Designing a minibinder against a bacterial hydrogenase maturation protease

A leucine on one of the target's helices sits at the centre of this site, with greasy side chains from the binder converging on it. The target is a bacterial hydrogenase maturation protease, and the binder is a helical protein of 88 residues.

Target sequence: MASDRVRLLALGNDLLADDAFGLLVAREARSALPDLDVVDAAAGGLGLLDLVLDADRLIVVDTLASRTAAPGTIHVVRDGEMQVAYGPSPHYTGLWEVLALGRALGLAVPKDVVIIAVEAADCTTVGGSMHPAVRGAVPEVVRLIGDLTTGR

Starting binder: MSKEKIEKRAALALKLLEKLEKRYKNSNDPKDKRLRKIAKRIRRVLQKMLAGDDPEKKKEVEEDFKENPADQKALDAILTLDLEKLLQ

The predicted pose of the binder on its target:
Amino acid sequence: MASDRVRLLALGNDLLADDAFGLLVAREARSALPDLDVVDAAAGGLGLLDLVLDADRLIVVDTLASRTAAPGTIHVVRDGEMQVAYGPSPHYTGLWEVLALGRALGLAVPKDVVIIAVEAADCTTVGGSMHPAVRGAVPEVVRLIGDLTTGR
Amino acid sequence: MSKEKIEKRAALALKLLEKLEKRYKNSNDPKDKRLRKIAKRIRRVLQKMLAGDDPEKKKEVEEDFKENPADQKALDAILTLDLEKLLQ
Repeated sequence: MASDRVRLLALGNDLLADDAFGLLVAREARSALPDLDVVDAAAGGLGLLDLVLDADRLIVVDTLASRTAAPGTIHVVRDGEMQVAYGPSPHYTGLWEVLALGRALGLAVPKDVVIIAVEAADCTTVGGSMHPAVRGAVPEVVRLIGDLTTGR
Repeated sequence: MSKEKIEKRAALALKLLEKLEKRYKNSNDPKDKRLRKIAKRIRRVLQKMLAGDDPEKKKEVEEDFKENPADQKALDAILTLDLEKLLQ
């Protein structure tokens, strides 16, 4: 049986305080999991299409600002039934629509998608620093990615 | 759905398909070329569907879907997507 291709898609913008979280996770994941296919980007909407193709499992890391949990809180969402409950994210908005578009066009979209969304305190301050609780979530998120890479 | 809402959705779908064609216009990657061809083919069918009550265009659409049945499914799916989120 051929091995499943797992991709980490880390979304973020390092100019916008906590919005840099995904990029920091990508850097740490590349170090800790050197065989993992890691893509980082500040993309959303249709711009995600090229980034999601040709993987069997897609792990998405992003922040959200639901304001219903403390900063640094980790949400793990499977099967795509979560978007309304977690509030807006500037990056994975439209992810499910992009996946549906890819399927409609007969493209090789992943059959298994997991979103790791971390509650942010501030994704809007240009040049702002990352909240300590958000930064503190990085090791656990990297551990979760490792577990998901091995099929857990 | 009102006629105005249907026309708006069709216009958004045309815009999406045109953006896909432009996005991959100059790529030599075989996957991108296939995507561009599919998007172009579906856009042309949608344009024929929007040509009103022209019987020749309706016949052409039927023949296009018979030749590429997956295109009919793809267009139906595209017309049900949240196209505003895709085009943001």

That central leucine is Leu101. With Leu46, Val98, Ala104, Leu105 and Leu107, it forms a hydrophobic patch on the target, bordered by the acidic Asp50, Asp54 and Glu97. Nothing here is measured: the structures are computed, and the effect of each edit is inferred from how a prediction rates the interface. Edited positions always belong to the binder. Each design is made from, and compared with, the best one so far, called the parent.

Design 1. With Ala77→Met in helix 4 and Leu86→Lys in helix 5, the binder is predicted to bind much more weakly. In the parent, Ala77 grazes the target's Ala104, while Leu86 rests against Glu97 and Val98 and makes a backbone hydrogen bond with Leu46. The variant cannot be placed reliably on the target. A charge in place of Leu86 may suit this greasy spot poorly, but the edits cannot be separated. Neither is kept.

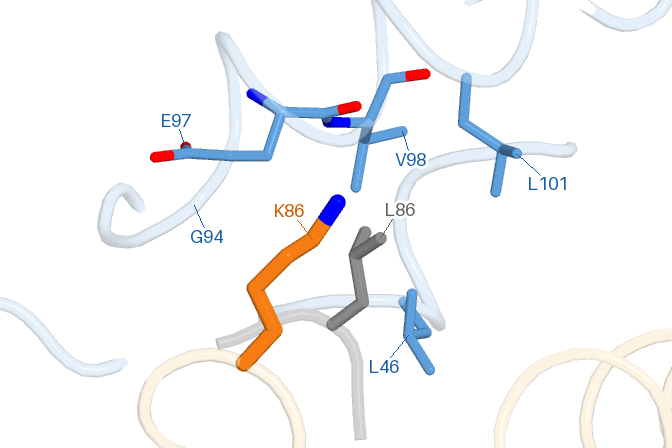
Leu86→Lys near the target's Leu46, Glu97, Val98 and Leu101, with the old side chain gray, the new one orange and target residues blue. Throughout, dashed lines are the polar contacts of just the one model drawn; only those that persist from model to model count as bonds in the text.

Design 2. Leu81→Tyr, in the loop after helix 4, gives a design predicted to bind far more weakly. Leu81 lies against the target's Leu101, and with tyrosine there is no trustworthy model of the complex. A broad, rigid ring with a hydroxyl tip probably does not fit the space. Leucine stays.

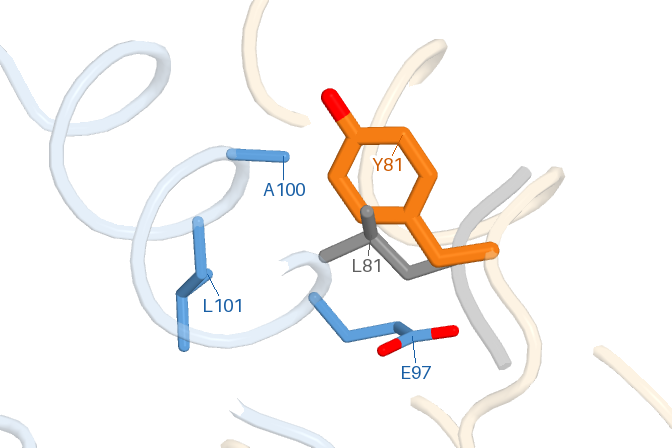
Leu81→Tyr beside the target's Glu97, Ala100 and Leu101.

Design 3. Ala77→Gly and Ile78→Leu, both in helix 4, yield a binder predicted to bind more weakly. Ile78 sits firmly on the target's Leu101, whereas leucine only brushes it and Ala104. Gly77, like alanine, just reaches Ala104. Binder Arg23 gains contact with the target's Gly47, but Leu86 loses its backbone hydrogen bond to Leu46. Looser packing, or glycine's tendency to destabilize helices, could be responsible. Both edits are dropped.

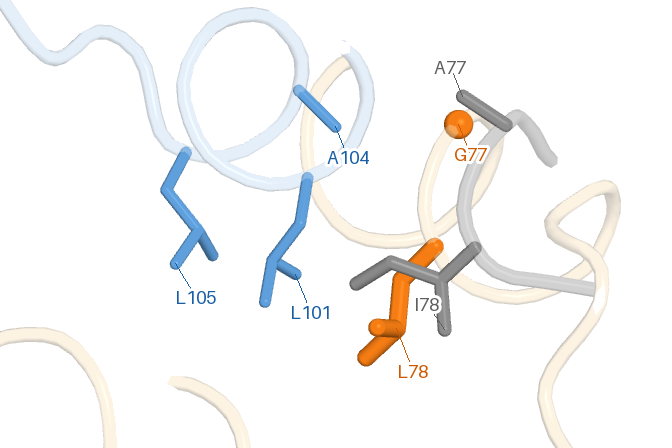
Ile78→Leu and Ala77→Gly with the target's Leu101, Ala104 and Leu105.

Design 4. Leu16→Met in helix 1 and Lys31→Glu in helix 2 leave predicted binding about the same. Methionine, also hydrophobic, keeps leucine's contacts with the target's Leu46 and Leu101. Glu31 gives up lysine's salt bridge to the target's Asp54 and makes no lasting contact, so that bridge appears dispensable here. The parent stands.

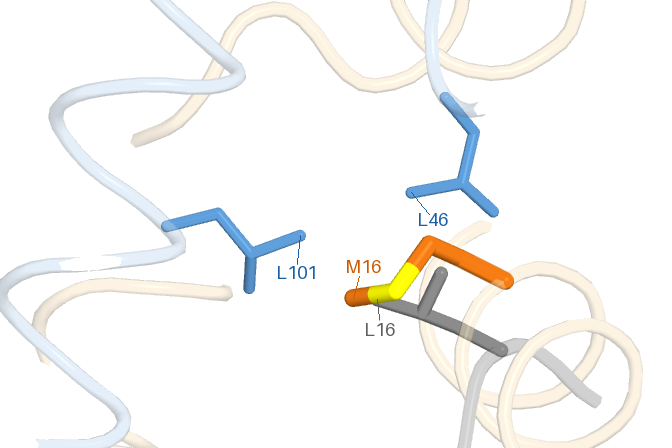
Leu16→Met against the target's Leu46 and Leu101.

Design 5. Leu86→Glu alone makes a design predicted to bind much more weakly. No dependable binding geometry emerges. Glutamate would remove the hydrophobic contact with the target's Val98 and bring a negative charge near Glu97. Although Leu86 bonds to the target's Leu46 through its backbone, its side chain evidently matters, perhaps by seating that backbone. The edit is discarded.

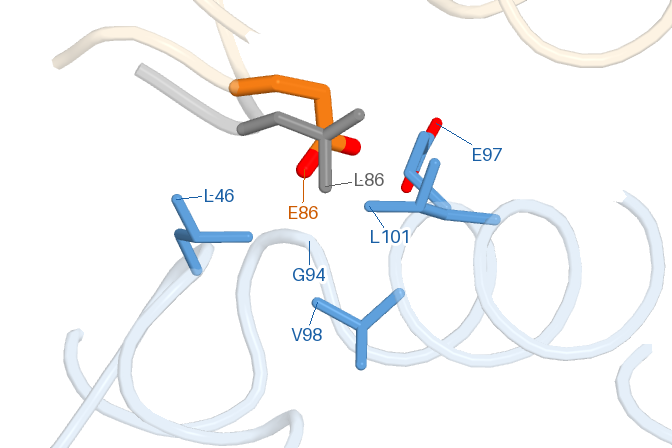
Leu86→Glu, laid onto the parent's pose, near the target's Leu46, Glu97, Val98 and Leu101.

Design 6. After Lys31→Tyr, the binder is predicted to bind far more weakly, and its position on the target becomes uncertain. Losing the salt bridge to the target's Asp54 is an unlikely explanation, since design 4 tolerates that. More plausibly, this edge accommodates long, flexible, charged side chains but not a stiff aromatic ring. Lysine is retained.

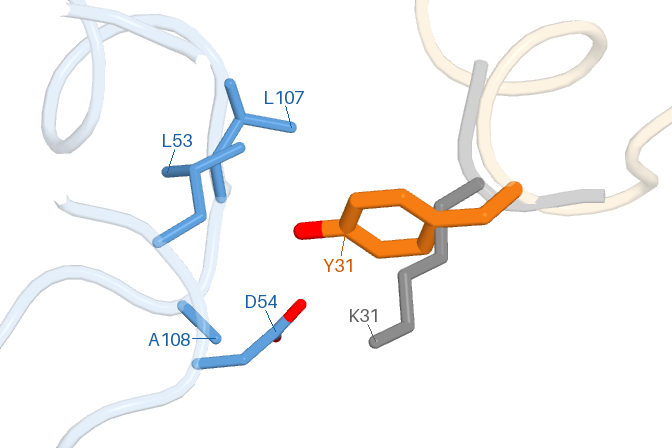
Lys31→Tyr, laid onto the parent's pose, near the target's Leu53, Asp54 and Leu107.

Design 7. Tyr24→Asp, in helix 1, makes little difference to predicted binding. Tyrosine leans on the target's Asp50 and hydrogen-bonds to it, while the short aspartate stays out of reach. Other contacts rearrange: binder Lys31 trades its Asp54 bridge for a hydrogen bond to the Asp50 backbone, and binder Arg34 meets the target's Leu53. These shifts may offset the loss. The parent is unchanged.

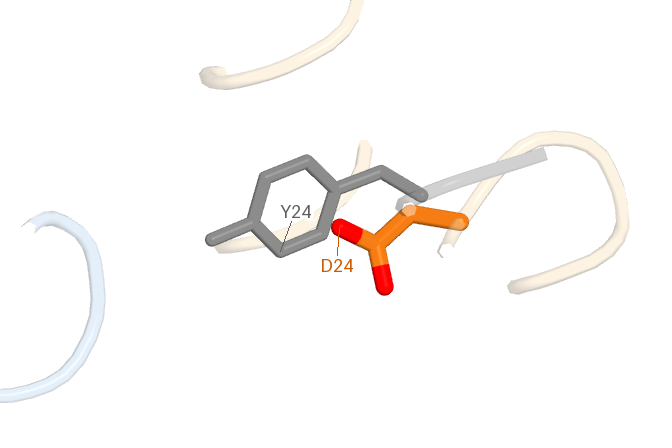
Tyr24→Asp, with the old binder laid onto the new pose and no target residue close enough to draw.

Design 8. Combining Ile38→Leu in helix 2 with Leu81→Ile gives a binder predicted to bind more tightly. Leu38 settles onto the target's Leu105, which isoleucine only skims. Ile81 keeps the contact with Leu101 and adds Glu97 and Ala100. Nearby, binder Leu86 now reaches Leu101 too, and Lys19 meets Leu46, although Lys31 loses its salt bridge. Both edits only move a branch in the side chain, so the gain probably comes from a closer fit, in shares we cannot assign. This becomes the parent.

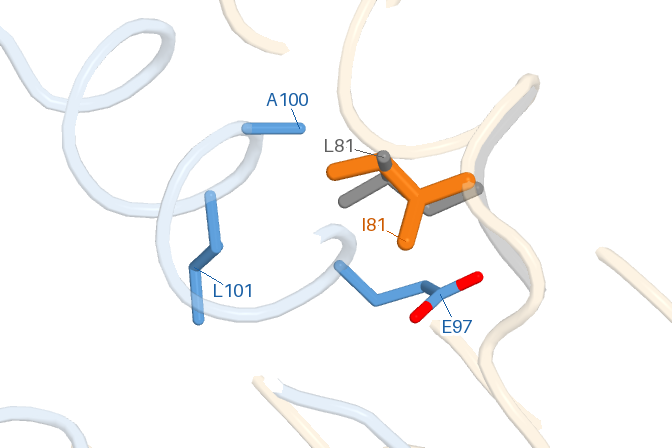
Leu81→Ile against the target's Glu97, Ala100 and Leu101.

Design 9. Leu86→Ser produces a design predicted to bind much more weakly. Leucine now covers the target's Glu97, Val98 and Leu101, and the serine variant finds no convincing placement. Serine is uncharged, so charge cannot be the whole story at this position. What serine, glutamate and lysine all lack is leucine's branched, wholly nonpolar side chain. Leu86 stays.

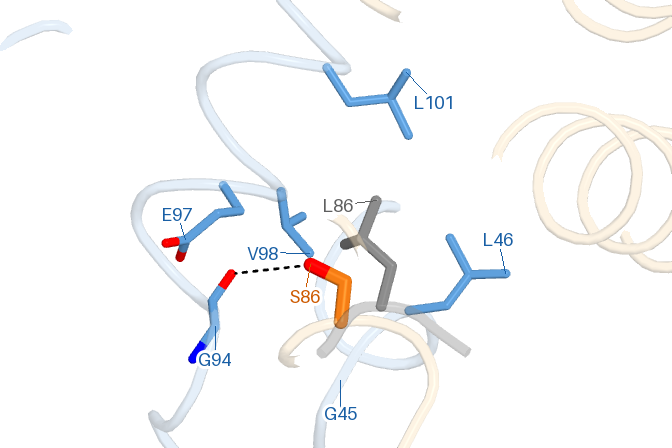
Leu86→Ser near the target's Leu46, Glu97, Val98 and Leu101.

Design 10. With Lys31→Arg, the binder is predicted to bind more tightly. In this parent, lysine makes only glancing contact with the target's Leu53 and Asp54. Arginine forms a salt bridge with Asp54 and lies against Leu107, although binder Leu35 slips off Leu105. Its long, flexible stem and flat charged tip seem suited to a place where an acid borders a hydrophobic patch. The edit is carried forward.

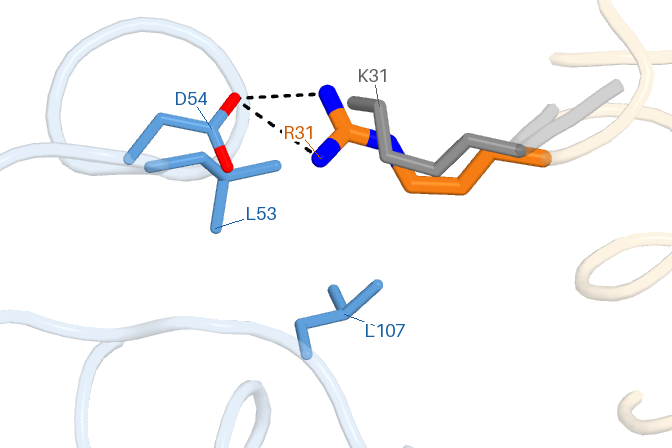
Lys31→Arg with the target's Leu53, Asp54 and Leu107.

Design 11. Predicted binding is essentially unchanged by Leu38→Asp. Aspartate loses leucine's contact with the target's Leu105, but binder Leu35 regains its own and may compensate. Position 38 therefore seems not to need a hydrophobic side chain, which hints that Ile81 contributes more to design 8. The parent keeps Leu38.

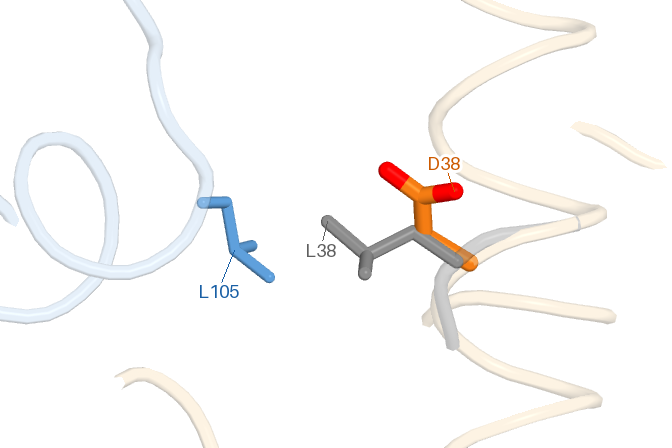
Leu38→Asp near the target's Leu105.

Design 12. Arg23→Leu and Tyr24→Trp, neighbours in helix 1, give a design predicted to bind more weakly. The arginine's salt bridge and the tyrosine's hydrogen bond to the target's Asp50 both vanish. Leu23 hardly reaches that residue, and Trp24 rests on Leu49. Binder Leu20 gains contact with the target's Leu46 and Leu101, apparently without making up the loss. Since design 7 manages without tyrosine, Arg23 may be the more important partner, though tryptophan's bulk could also hurt. Neither edit survives.

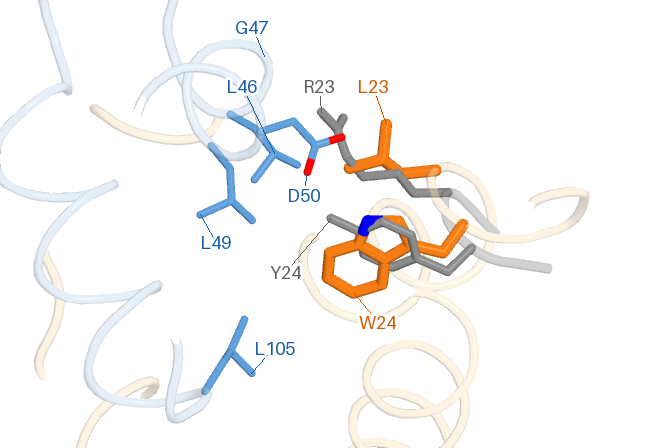
Arg23→Leu and Tyr24→Trp near the target's Leu46, Leu49 and Asp50.

Design 13. A binder carrying Ile81→Val and, at the chain's end, Gln88→Glu is predicted to bind far more weakly. Valine, one carbon shorter, loses the target's Glu97 and Leu101 and only grazes Ala100. Binder Leu86 also lets go of Leu101, and Glu88 lacks glutamine's hydrogen bond to the backbone of the target's Thr93. Poorer coverage of Leu101 is a plausible cause, but either edit may contribute. Both are set aside.

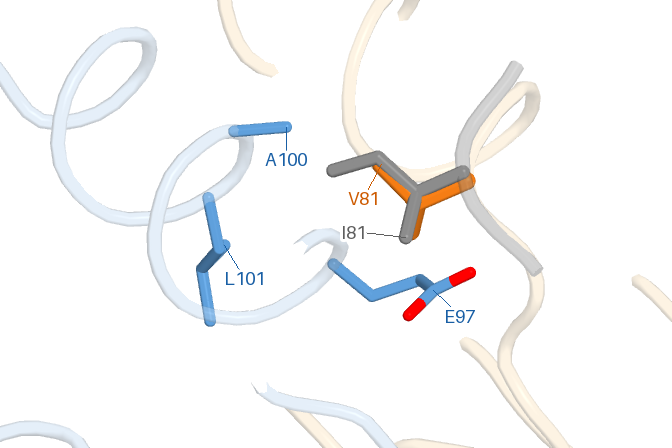
Ile81→Val beside the target's Glu97, Ala100 and Leu101.

Design 14. Leu35→Ile, in helix 2, is predicted to bind about as tightly as the parent. Either isomer lies against the target's Leu107. Binder Arg31 gains contact with Leu53, while Asp32 comes near the like-charged Asp50. This spot seems to accept either branching pattern, and Leu35 remains.

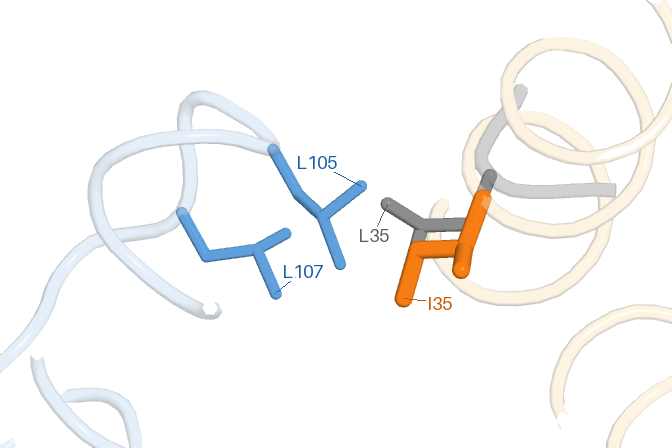
Leu35→Ile near the target's Leu105 and Leu107.

Design 15. Ala77→Ser brings no clear change in predicted binding. Serine touches the target's Ala104 as alanine does, and binder Leu20 picks up Leu46. There appears to be room for a small hydroxyl here, with no evident benefit. Alanine is kept.

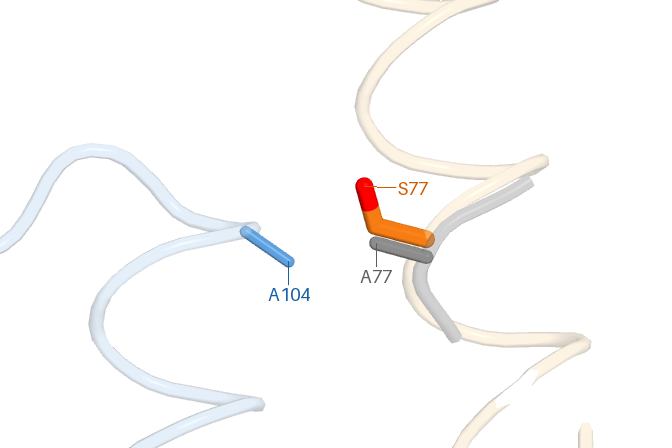
Ala77→Ser facing the target's Ala104.

Design 16. Leu35→Tyr together with Ile81→Val gives a design predicted to bind much more weakly. Tyr35 loses the target's Leu107, and Val81 holds only Glu97. Binder Arg31 leaves Asp54 and Leu107, and Ile78 leaves Leu101. Binder Arg34 takes over the Asp54 bridge and Arg41 bonds to the Leu105 backbone, seemingly poor substitutes for the lost packing. Valine again accompanies a large drop, though it is never tested alone. The parent stands.

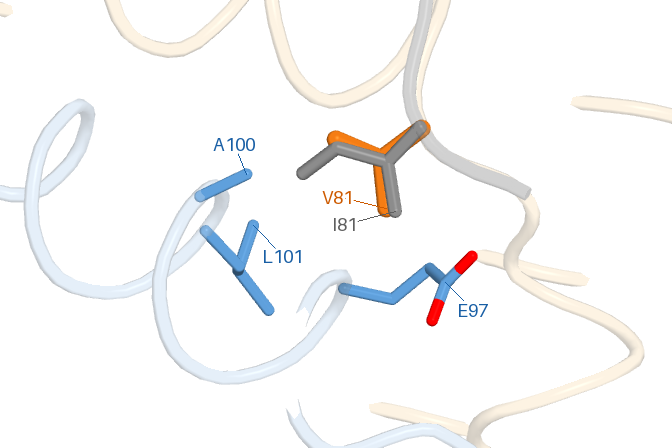
Ile81→Val with the target's Glu97, Ala100 and Leu101.

Design 17. With Lys19→Glu in helix 1, predicted binding stays much the same. Lysine lies along the target's Leu46, and the shorter glutamate just brushes it. Neither this contact nor the sign of the charge seems important. Lys19 is retained.

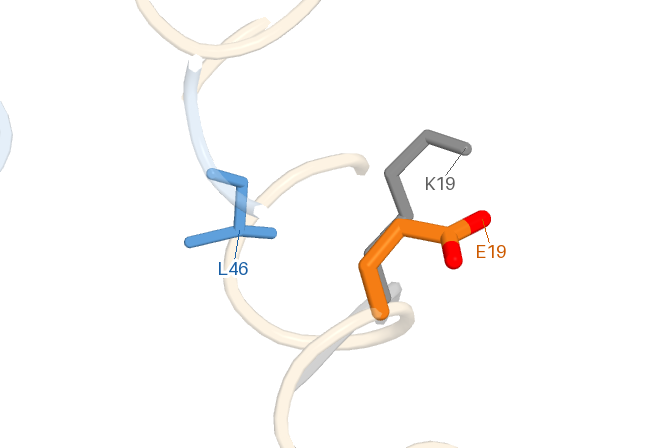
Lys19→Glu near the target's Leu46.

Design 18. Leu17→Met in helix 1 and Asp29→Arg in the following loop give a binder predicted to bind more tightly. Neither position makes a lasting contact with the target, before or after, and the only gain is that binder Leu35 returns to Leu105. The contacts do not really explain the result. A more positive charge facing an acidic site, or altered packing within the binder, might help. Both edits enter the parent.

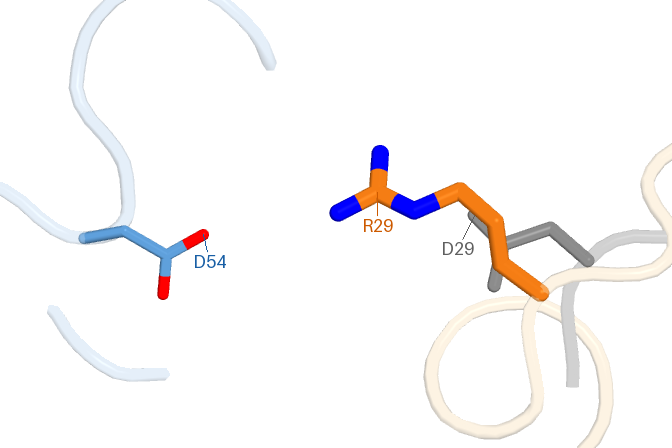
Asp29→Arg with the target's Asp54.

Design 19. Given Asp82→Tyr in the loop and Lys85→Asn in helix 5, the binder is predicted to bind far more weakly. Both original residues touch the target's Glu97, Asp82 as a like charge and Lys85 through a salt bridge. The variant has no reliable placement. Any relief from removing the repulsion may be outweighed by the lost bridge, the bulky ring or a disturbed loop. Neither edit is adopted.

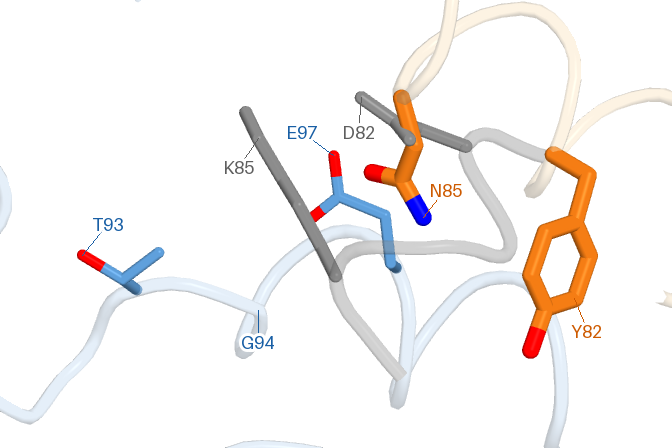
Asp82→Tyr and Lys85→Asn, laid onto the parent's pose, near the target's Thr93, Gly94 and Glu97.

The best binder overall is design 18, which carries Leu17→Met, Asp29→Arg, Lys31→Arg, Ile38→Leu and Leu81→Ile. Its interface is modelled with confidence, and it is predicted to bind much more tightly than the starting binder.

Final binder: MSKEKIEKRAALALKLMEKLEKRYKNSNRPRDKRLRKLAKRIRRVLQKMLAGDDPEKKKEVEEDFKENPADQKALDAILTIDLEKLLQ

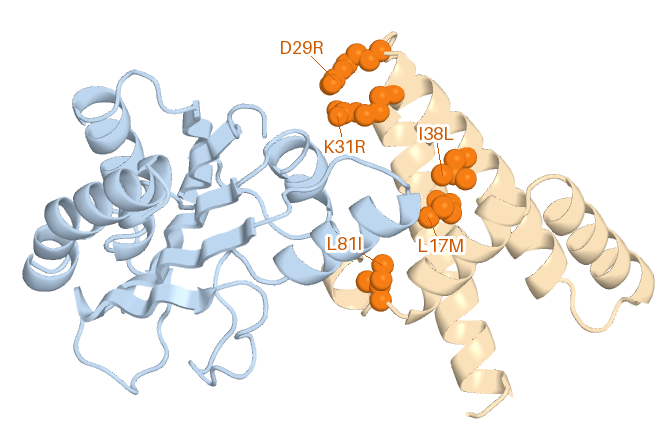
The final complex, with the target pale blue, the binder pale orange and side chains that differ from the start as orange spheres.

The predictions favor, above all, closely fitted aliphatic side chains around the target's Leu101. That means leucine at binder position 86, with its backbone bonded to the target's Leu46, and isoleucine at 81 and probably 78. Binder position 16 accepts leucine or methionine, position 35 leucine or isoleucine, and position 77 alanine or serine.

Around this patch, they favor positive partners for the target's acids. Arg31 at Asp54 has the most direct support, while the case for Arg23 at Asp50 and Lys85 at Glu97 rests on paired edits. Met17 and Arg29 are favored together, for unclear reasons, and binder positions 19, 24 and 38 each tolerate an acid.

They disfavor polar or charged residues at binder position 86 and tyrosine at 31 or 81. On the evidence of combined edits, they also argue against shortening Ile81 to valine or stripping Asp50 of both its polar partners.